Scientist: The target is a DUF5133 domain-containing protein from Streptomyces: MLLPDRHLVADLLSRYRAWERLVLADPLDTTTRSRFEDVAYTLCVLMGQRTAREAIVKAEAYLRRIKPVPIFPEGTERVGPGVGDRP

The starting binder is an antibody Fv, numbered sequentially along each chain: VH: EVQLVESGGGLVQPGGSLRLSCVASGLTFSNHIMSWVRQAPGKGLEWVSAIYGGSGITYYSDSVKGRFTISRDSSMNTLYLQMDSLRVEDTAVYFCARLTIKESDDVATVIDALEYWGQGTLVTVSS VL: QSVVTQPPSVSAAPGQKVTISCSGGSFNIGAFGVSWYQQLPGTAPKLLIYDNSNRPSGIPDRFSGSKSGTSATLDITGLQTGDEADYYCGTYDLYLDAMVFGGGTKLTVL

Backbone model:
Amino acid sequence: MLLPDRHLVADLLSRYRAWERLVLADPLDTTTRSRFEDVAYTLCVLMGQRTAREAIVKAEAYLRRIKPVPIFPEGTERVGPGVGDRP
Amino acid sequence: EVQLVESGGGLVQPGGSLRLSCVASGLTFSNHIMSWVRQAPGKGLEWVSAIYGGSGITYYSDSVKGRFTISRDSSMNTLYLQMDSLRVEDTAVYFCARLTIKESDDVATVIDALEYWGQGTLVTVSS
Amino acid sequence: QSVVTQPPSVSAAPGQKVTISCSGGSFNIGAFGVSWYQQLPGTAPKLLIYDNSNRPSGIPDRFSGSKSGTSATLDITGLQTGDEADYYCGTYDLYLDAMVFGGGTKLTVL
């Protein structure tokens, strides 16, 4: 699996959080809920996770792995947290 | 030293097609978000399309969806906009632009702001 | 018609201050950062402010931005005749799934 586009992950996570706030502000708005569920699904697919909670955790961990300017040789591989269906 | 140079504009009849190009120097398109923004004569700015340089995922405004196609060729550092089924309301100066990425201390953050702009290329759709 | 609005024009004398407003909603300005662009006559837009209040390198501090709720403002102090331009706010709109711009504000320096 190729690493996800970092900008796409950041944008989808930002949109997910914005929709979540809007759903909480008006829980009976079915259009807002539908749009929230769509972005949550897209984020799950992008991050390879079954639930939005797991997808958010993986997306945040991915974005925190900072490699802004590689001055030194690459370090230790990151091992997944062991949450979800795969390691 | 950063430059974005658009080309391919011109006069075309309604229903026709044009392909715009944007060539970058002093920056690359790979791993960046590139956009087309247009401005009709005497009017404001209108976002047209964007492409994520890493994934190639594309977005379009509703006004051009199904008629325009954004693409890139990272080997030539070139962004394209294929415009089909052109309408009079597509008449505008078309700008190529690149989004700014700002990383924070805590989390990498993508900023929805267009830092680099080309000079624009004029597309006139008229019979 | 844009989902974010700006006054069509503002004016002031050299050395004075102007404030340009950008009004939107919870799906755009309320959710995302606001950018501001200067377009001098016959030129491409130039980024002045990003993420509500940050200036790129080379933008003097007499340009400042802020956001409160669903409204944003650009303040320009010490007005110069070279500041005559069109000014646009921009942000992301969650509902449209698109970047949106205000209609623009023409600044005249008298």

Where do they meet?

Colleague: On a mostly helical surface. Binder residues carry a VH or VL label; all others are the target's. VH covers Asp5, His7, Leu8 and Asp11, VL covers Ala18, Trp19, Leu22 and Arg35, and both reach Arg15. All structures and binding outcomes here are computational estimates, not measurements.

Scientist: Each round mutates the best design so far, the template. Give me a call on VH S55H + VL F27I + VL Y95F: keep, cut, or indifferent?

Colleague: Cut; predicted binding worsens sharply. In the template, VH Ser55 hydrogen-bonds to Asp5, VL Phe27 rests against Trp19 and Leu22, and the VL Tyr95 backbone bonds to Arg35. The variant has no reliable pose, so blame stays unassigned.

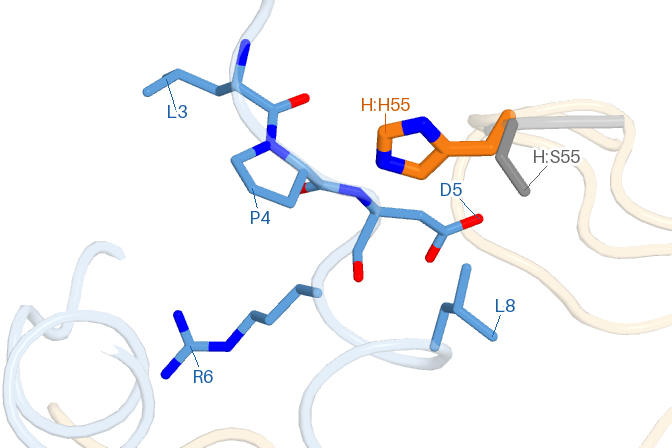
VH S55H on the template's pose near Asp5 and Leu8, with the old side chain gray, the new orange and target residues blue. Only one of the repeated predictions is pictured each time, with dashes for its possible hydrogen bonds; the text follows the consensus of the predictions, so the two can differ.

Scientist: Claim: VH S55Y + VL S26Y binds better than the template. Agree or disagree?

Colleague: Disagree; it is predicted to bind far worse, with no dependable placement. VL Ser26 only grazes Leu22, so I suspect VH Tyr55, whose ring may not fit where serine bonds to Asp5.

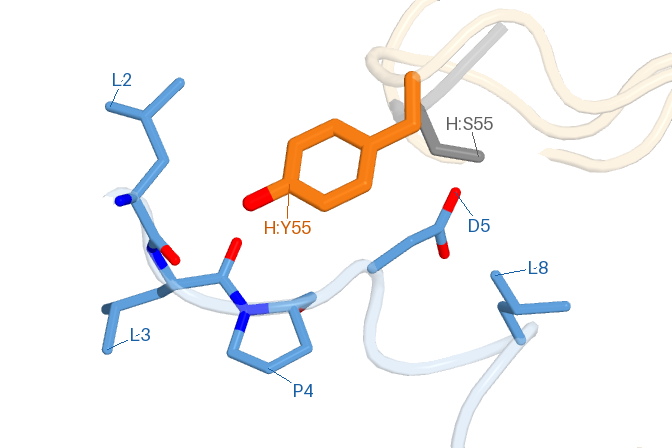
VH S55Y on the template's pose, near Pro4, Asp5 and Leu8.

Scientist: If the template acquires VH H32N + VH V110N, which way does binding move?

Colleague: Upward, by prediction, making this the new template. The pose shifts, and VH Asn32 gives up a faint contact with His7. VH Val110 lies against His7 and Ala10, whereas asparagine just brushes Asp11. A polar side chain may suit that neighbor, but these contacts don't explain the gain.

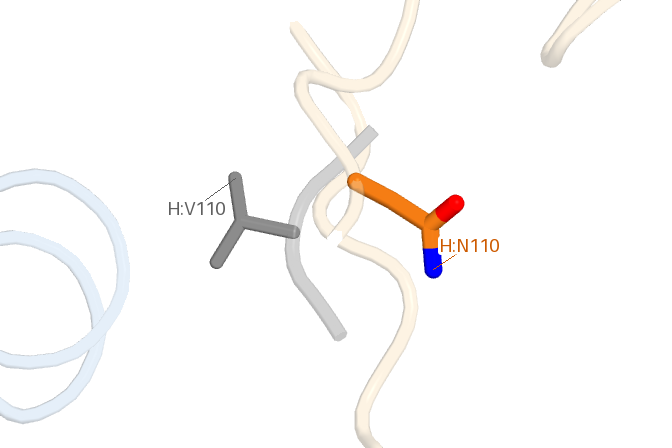
VH V110N, with the earlier binder laid onto the new pose.

Scientist: Does VH R98T + VL F27R retain, exceed, or fall short of the template's binding?

Colleague: It falls far short in the model. VL Phe27 covers Trp19 and Leu22, while arginine scarcely reaches Leu22, probably a poor exchange on a hydrophobic patch. The shifted pose gains a hydrogen bond to Arg21 but loses others to Arg15 and Arg35. VH position 98 makes no stable contact, though it could matter indirectly.

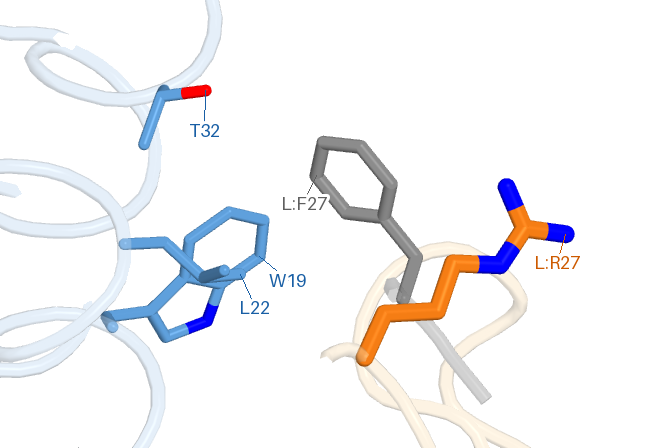
VL F27R beside Trp19, Leu22 and Thr32.

Scientist: Is VH L27Y + VH Y59G + VL D97L a poorer binder than the template?

Colleague: Yes, it is predicted to be poorer. Leucine cannot keep VL Asp97's salt bridge to Arg35, and the VL Leu94 backbone releases that arginine too, plausibly a costly loss. VH Gly59 drops light contacts around Arg15, while VH position 27 stays off the target.

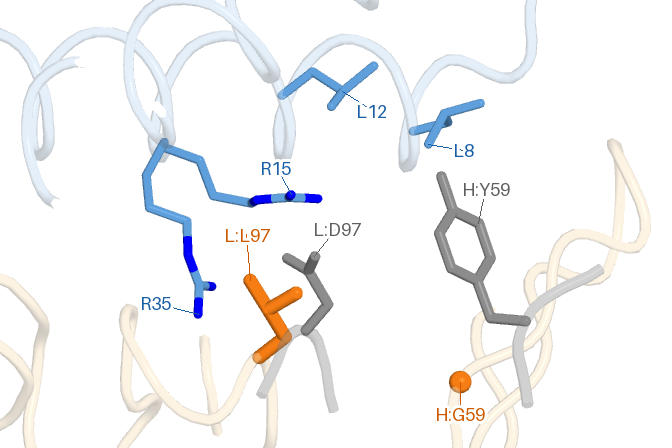
VH Y59G + VL D97L with Leu8, Leu12, Arg15 and Arg35.

Scientist: Your call on VH T28I + VL L94F: keep, cut, or indifferent?

Colleague: Cut; computed binding drops steeply, and the pose is uncertain. VH Thr28 is peripheral, but VL Leu94 nestles among Arg15, Ala18 and Trp19, where a rigid ring may be too bulky.

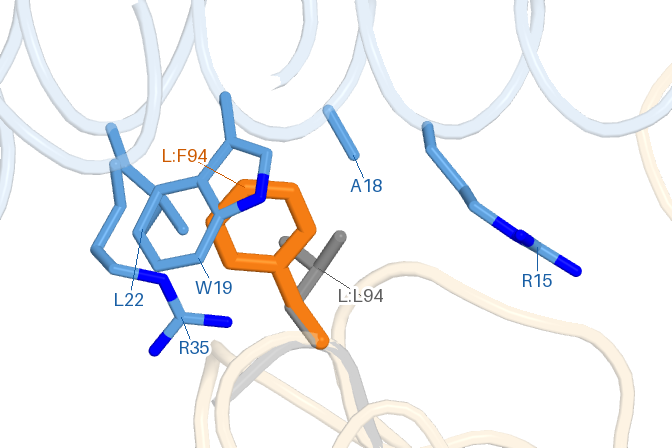
VL L94F on the template's pose, among Arg15, Ala18 and Trp19.

Scientist: Claim: VH D105N + VL S26D + VL Y95L beats the template. Agree?

Colleague: Disagree; modelled binding is worse, in a different pose. VL Tyr95's backbone bonds to Arg35, whereas the leucine sits against Glu60 and Arg64. VL position 26 moves from Leu22 to His7, and VH Asn105 now skims Trp19 and Arg35. That rearrangement obscures each mutation's part.

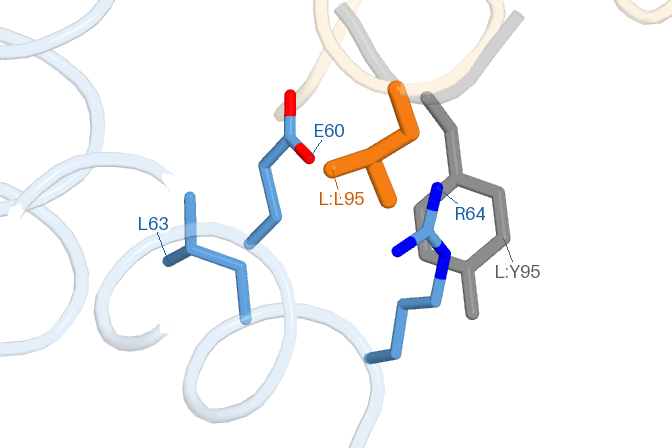
VL Y95L near Glu60, Leu63 and Arg64, with the earlier binder laid onto the new pose.

Scientist: Suppose the template acquires VH L27W + VL S57D + VL Y92R. Where does binding go?

Colleague: Downward, the prediction says. Only VL position 92 touches the target. Its tyrosine leans on and hydrogen-bonds to Arg15. Arginine gains a salt bridge to Asp11 and a bond to Ser14, but puts positive charge beside Arg15, which may outweigh both.

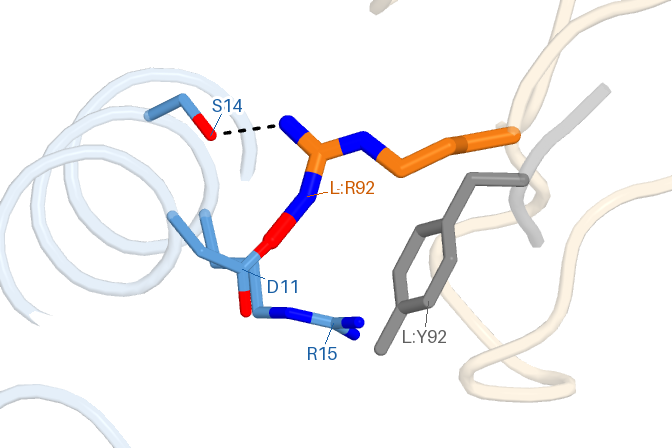
VL Y92R with Asp11, Ser14 and Arg15.

Scientist: Determine whether VH T28I + VL Y50L + VL R55L retains, exceeds, or falls short of the template's binding.

Colleague: It exceeds it in the model and becomes the template. As the pose shifts, VH position 28 trades faint contacts around Thr76 for one with Ile71. Neither VL position holds the target, so the gain is unexplained. VH T28I's presence here does cast more suspicion on VL L94F in their shared round.

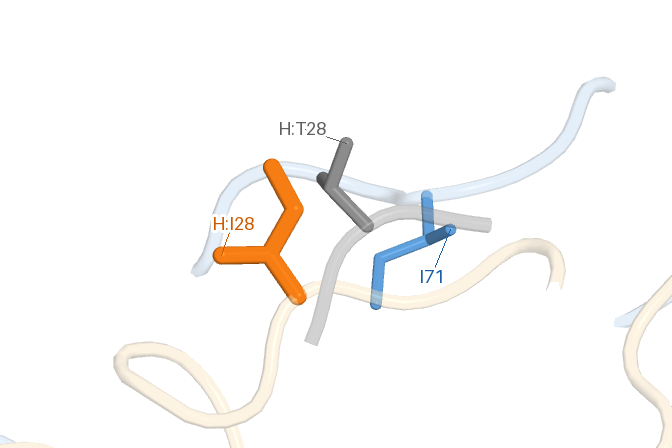
VH T28I near Ile71, with the earlier binder laid onto the new pose.

Scientist: Is VH V107Y + VL L94M a poorer binder?

Colleague: No, it is predicted to be better, and both mutations join the template. VH Tyr107 reaches Leu13 and Leu63, where valine has no lasting contact. VL Met94 keeps Ala18, Trp19 and the backbone bond to Arg35, exchanging Arg15 for Leu22. Added hydrophobic contact from either may outweigh a lost bond between VH Asn110 and the His7 backbone.

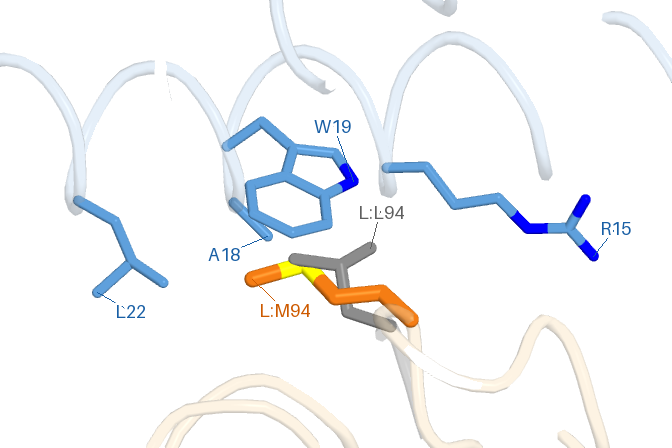
VL L94M among Arg15, Ala18, Trp19 and Leu22.

Scientist: Keep, cut, or indifferent on VH Y59F + VL L55R?

Colleague: Indifferent; computed binding is flat, so the template stays. Without its hydroxyl, VH position 59 loses the hydrogen bond to Arg15, and restoring VL Arg55 removes a glancing contact with Phe72. Neither seems essential, though VH Asn110 regaining its His7 bond may compensate.

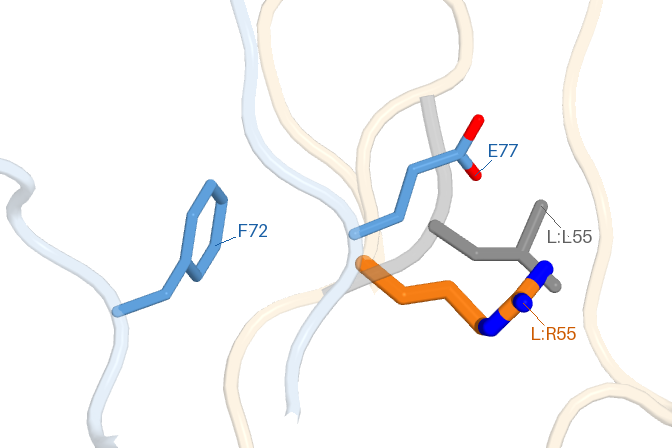
VL L55R near Phe72 and Glu77.

Scientist: Claim: VH I28F + VL F32Y binds better. Agree or disagree?

Colleague: Disagree; expected binding is far worse, without a trustworthy pose. VH Ile28 merely grazes Asp85, while VL Phe32 presses against Arg15 and Ala18, perhaps leaving no room for a hydroxyl.

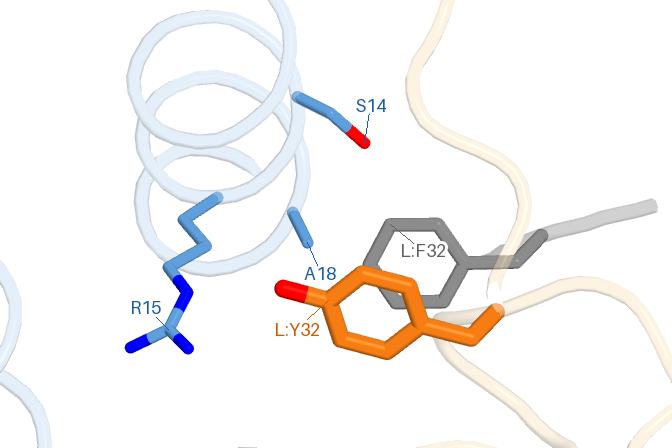
VL F32Y beside Ser14, Arg15 and Ala18.

Scientist: With VH S30V + VL F32Y, which direction would binding take?

Colleague: Steeply downward in the prediction, again with no settled pose. VH Ser30 makes no stable contact. Both rounds alter VL Phe32's fit against Ala18, which implicates the tyrosine without isolating it.

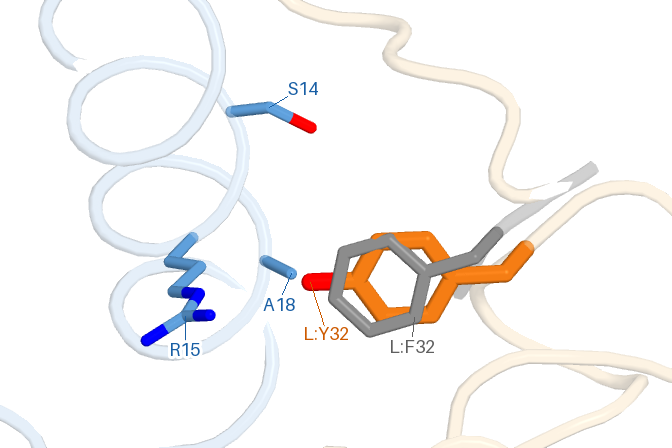
VL F32Y with Ser14, Arg15 and Ala18.

Scientist: Does VH N31A + VH S55Q retain, exceed, or fall short of the template's binding?

Colleague: It is predicted to fall far short. VH Gln55 abandons serine's bonds to Asp5 for contact with Met1 and Leu46, suggesting that polarity cannot replace small size. VH Ala31 loses the backbone bond to His7, and the shifted pose breaks VL Asp97's salt bridge.

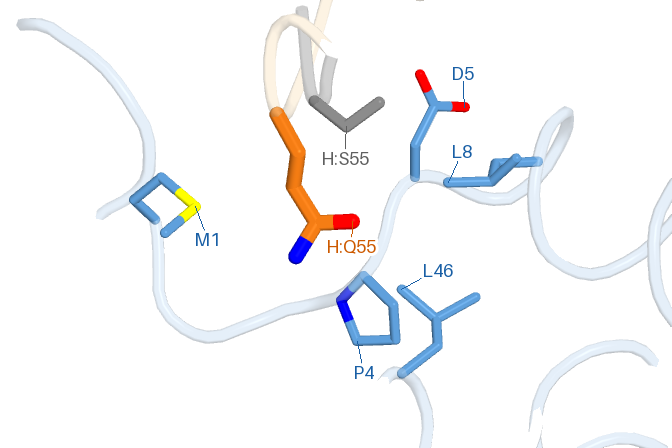
VH S55Q near Met1, Asp5 and Leu46.

Scientist: Is VH G54T + VH Y59L poorer than the template?

Colleague: No, modelled binding is about equal, and the template stands. VH Thr54 keeps the backbone bond to Asp5 and adds packing there, while VH Leu59 cannot hydrogen-bond to Arg15. The effects may be small, or may cancel.

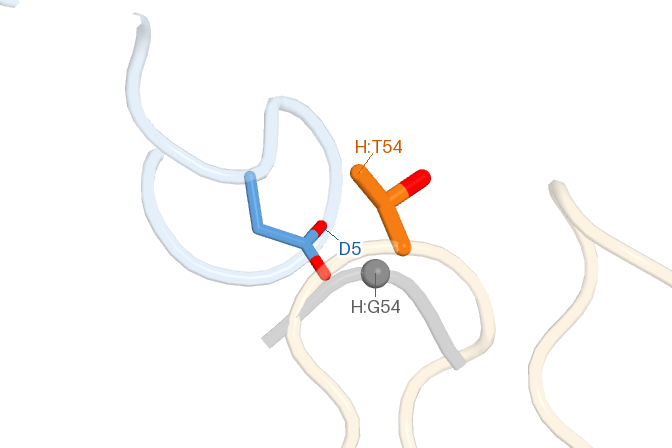
VH G54T beside Asp5.

Scientist: Give me a call on VH Y52V + VH S55R.

Colleague: Cut; predicted binding is far worse, with no credible pose. VH Tyr52 lies across His7 and Leu8 and hydrogen-bonds to Asp11 and Arg15, which valine cannot reproduce. VH Arg55 complements Asp5's charge but may be too long to replace serine.

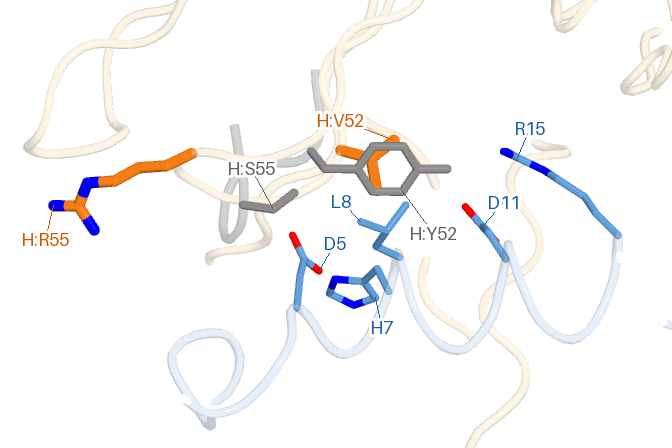
VH Y52V + VH S55R on the template's pose, with Asp5, His7, Asp11 and Arg15.

Scientist: Which design comes out best overall?

Colleague: The one carrying VH T28I + H32N + V107Y + V110N and VL Y50L + R55L + L94M. It is predicted to bind far better than the start, with moderate confidence in its interface: VH: EVQLVESGGGLVQPGGSLRLSCVASGLIFSNNIMSWVRQAPGKGLEWVSAIYGGSGITYYSDSVKGRFTISRDSSMNTLYLQMDSLRVEDTAVYFCARLTIKESDDYATNIDALEYWGQGTLVTVSS VL: QSVVTQPPSVSAAPGQKVTISCSGGSFNIGAFGVSWYQQLPGTAPKLLILDNSNLPSGIPDRFSGSKSGTSATLDITGLQTGDEADYYCGTYDMYLDAMVFGGGTKLTVL

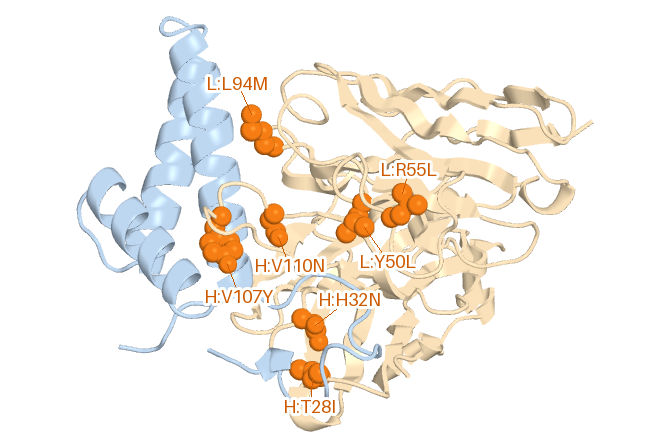
The final complex, with the target pale blue, the binder pale orange and side chains that differ from the start as orange spheres.

Scientist: So what does this target want from a binder?

Colleague: The predictions favor matched partners for its charges: small, hydrogen-bonding VH Ser55 at Asp5, VH Tyr52 and VH Asn110 at Asp11, VL Tyr92 at Arg15, and acidic VH Glu103 and VL Asp97 at Arg6 and Arg35. They also favor covering its hydrophobic patches, with VL Phe27 and flexible VL Met94 over Trp19 and Leu22, VL Phe32 against Ala18, and VH Tyr107 on Leu13 and Leu63. VH positions 54 and 59 look more forgiving.

Since every round combines mutations, individual preferences are inferences. Still, the predictions argue against larger residues at VH 55, losing the ring at VH 52 or VL 27, tyrosine at VL 32, phenylalanine at VL 94, removing the acid at VL 97, and placing positive charge beside Arg15.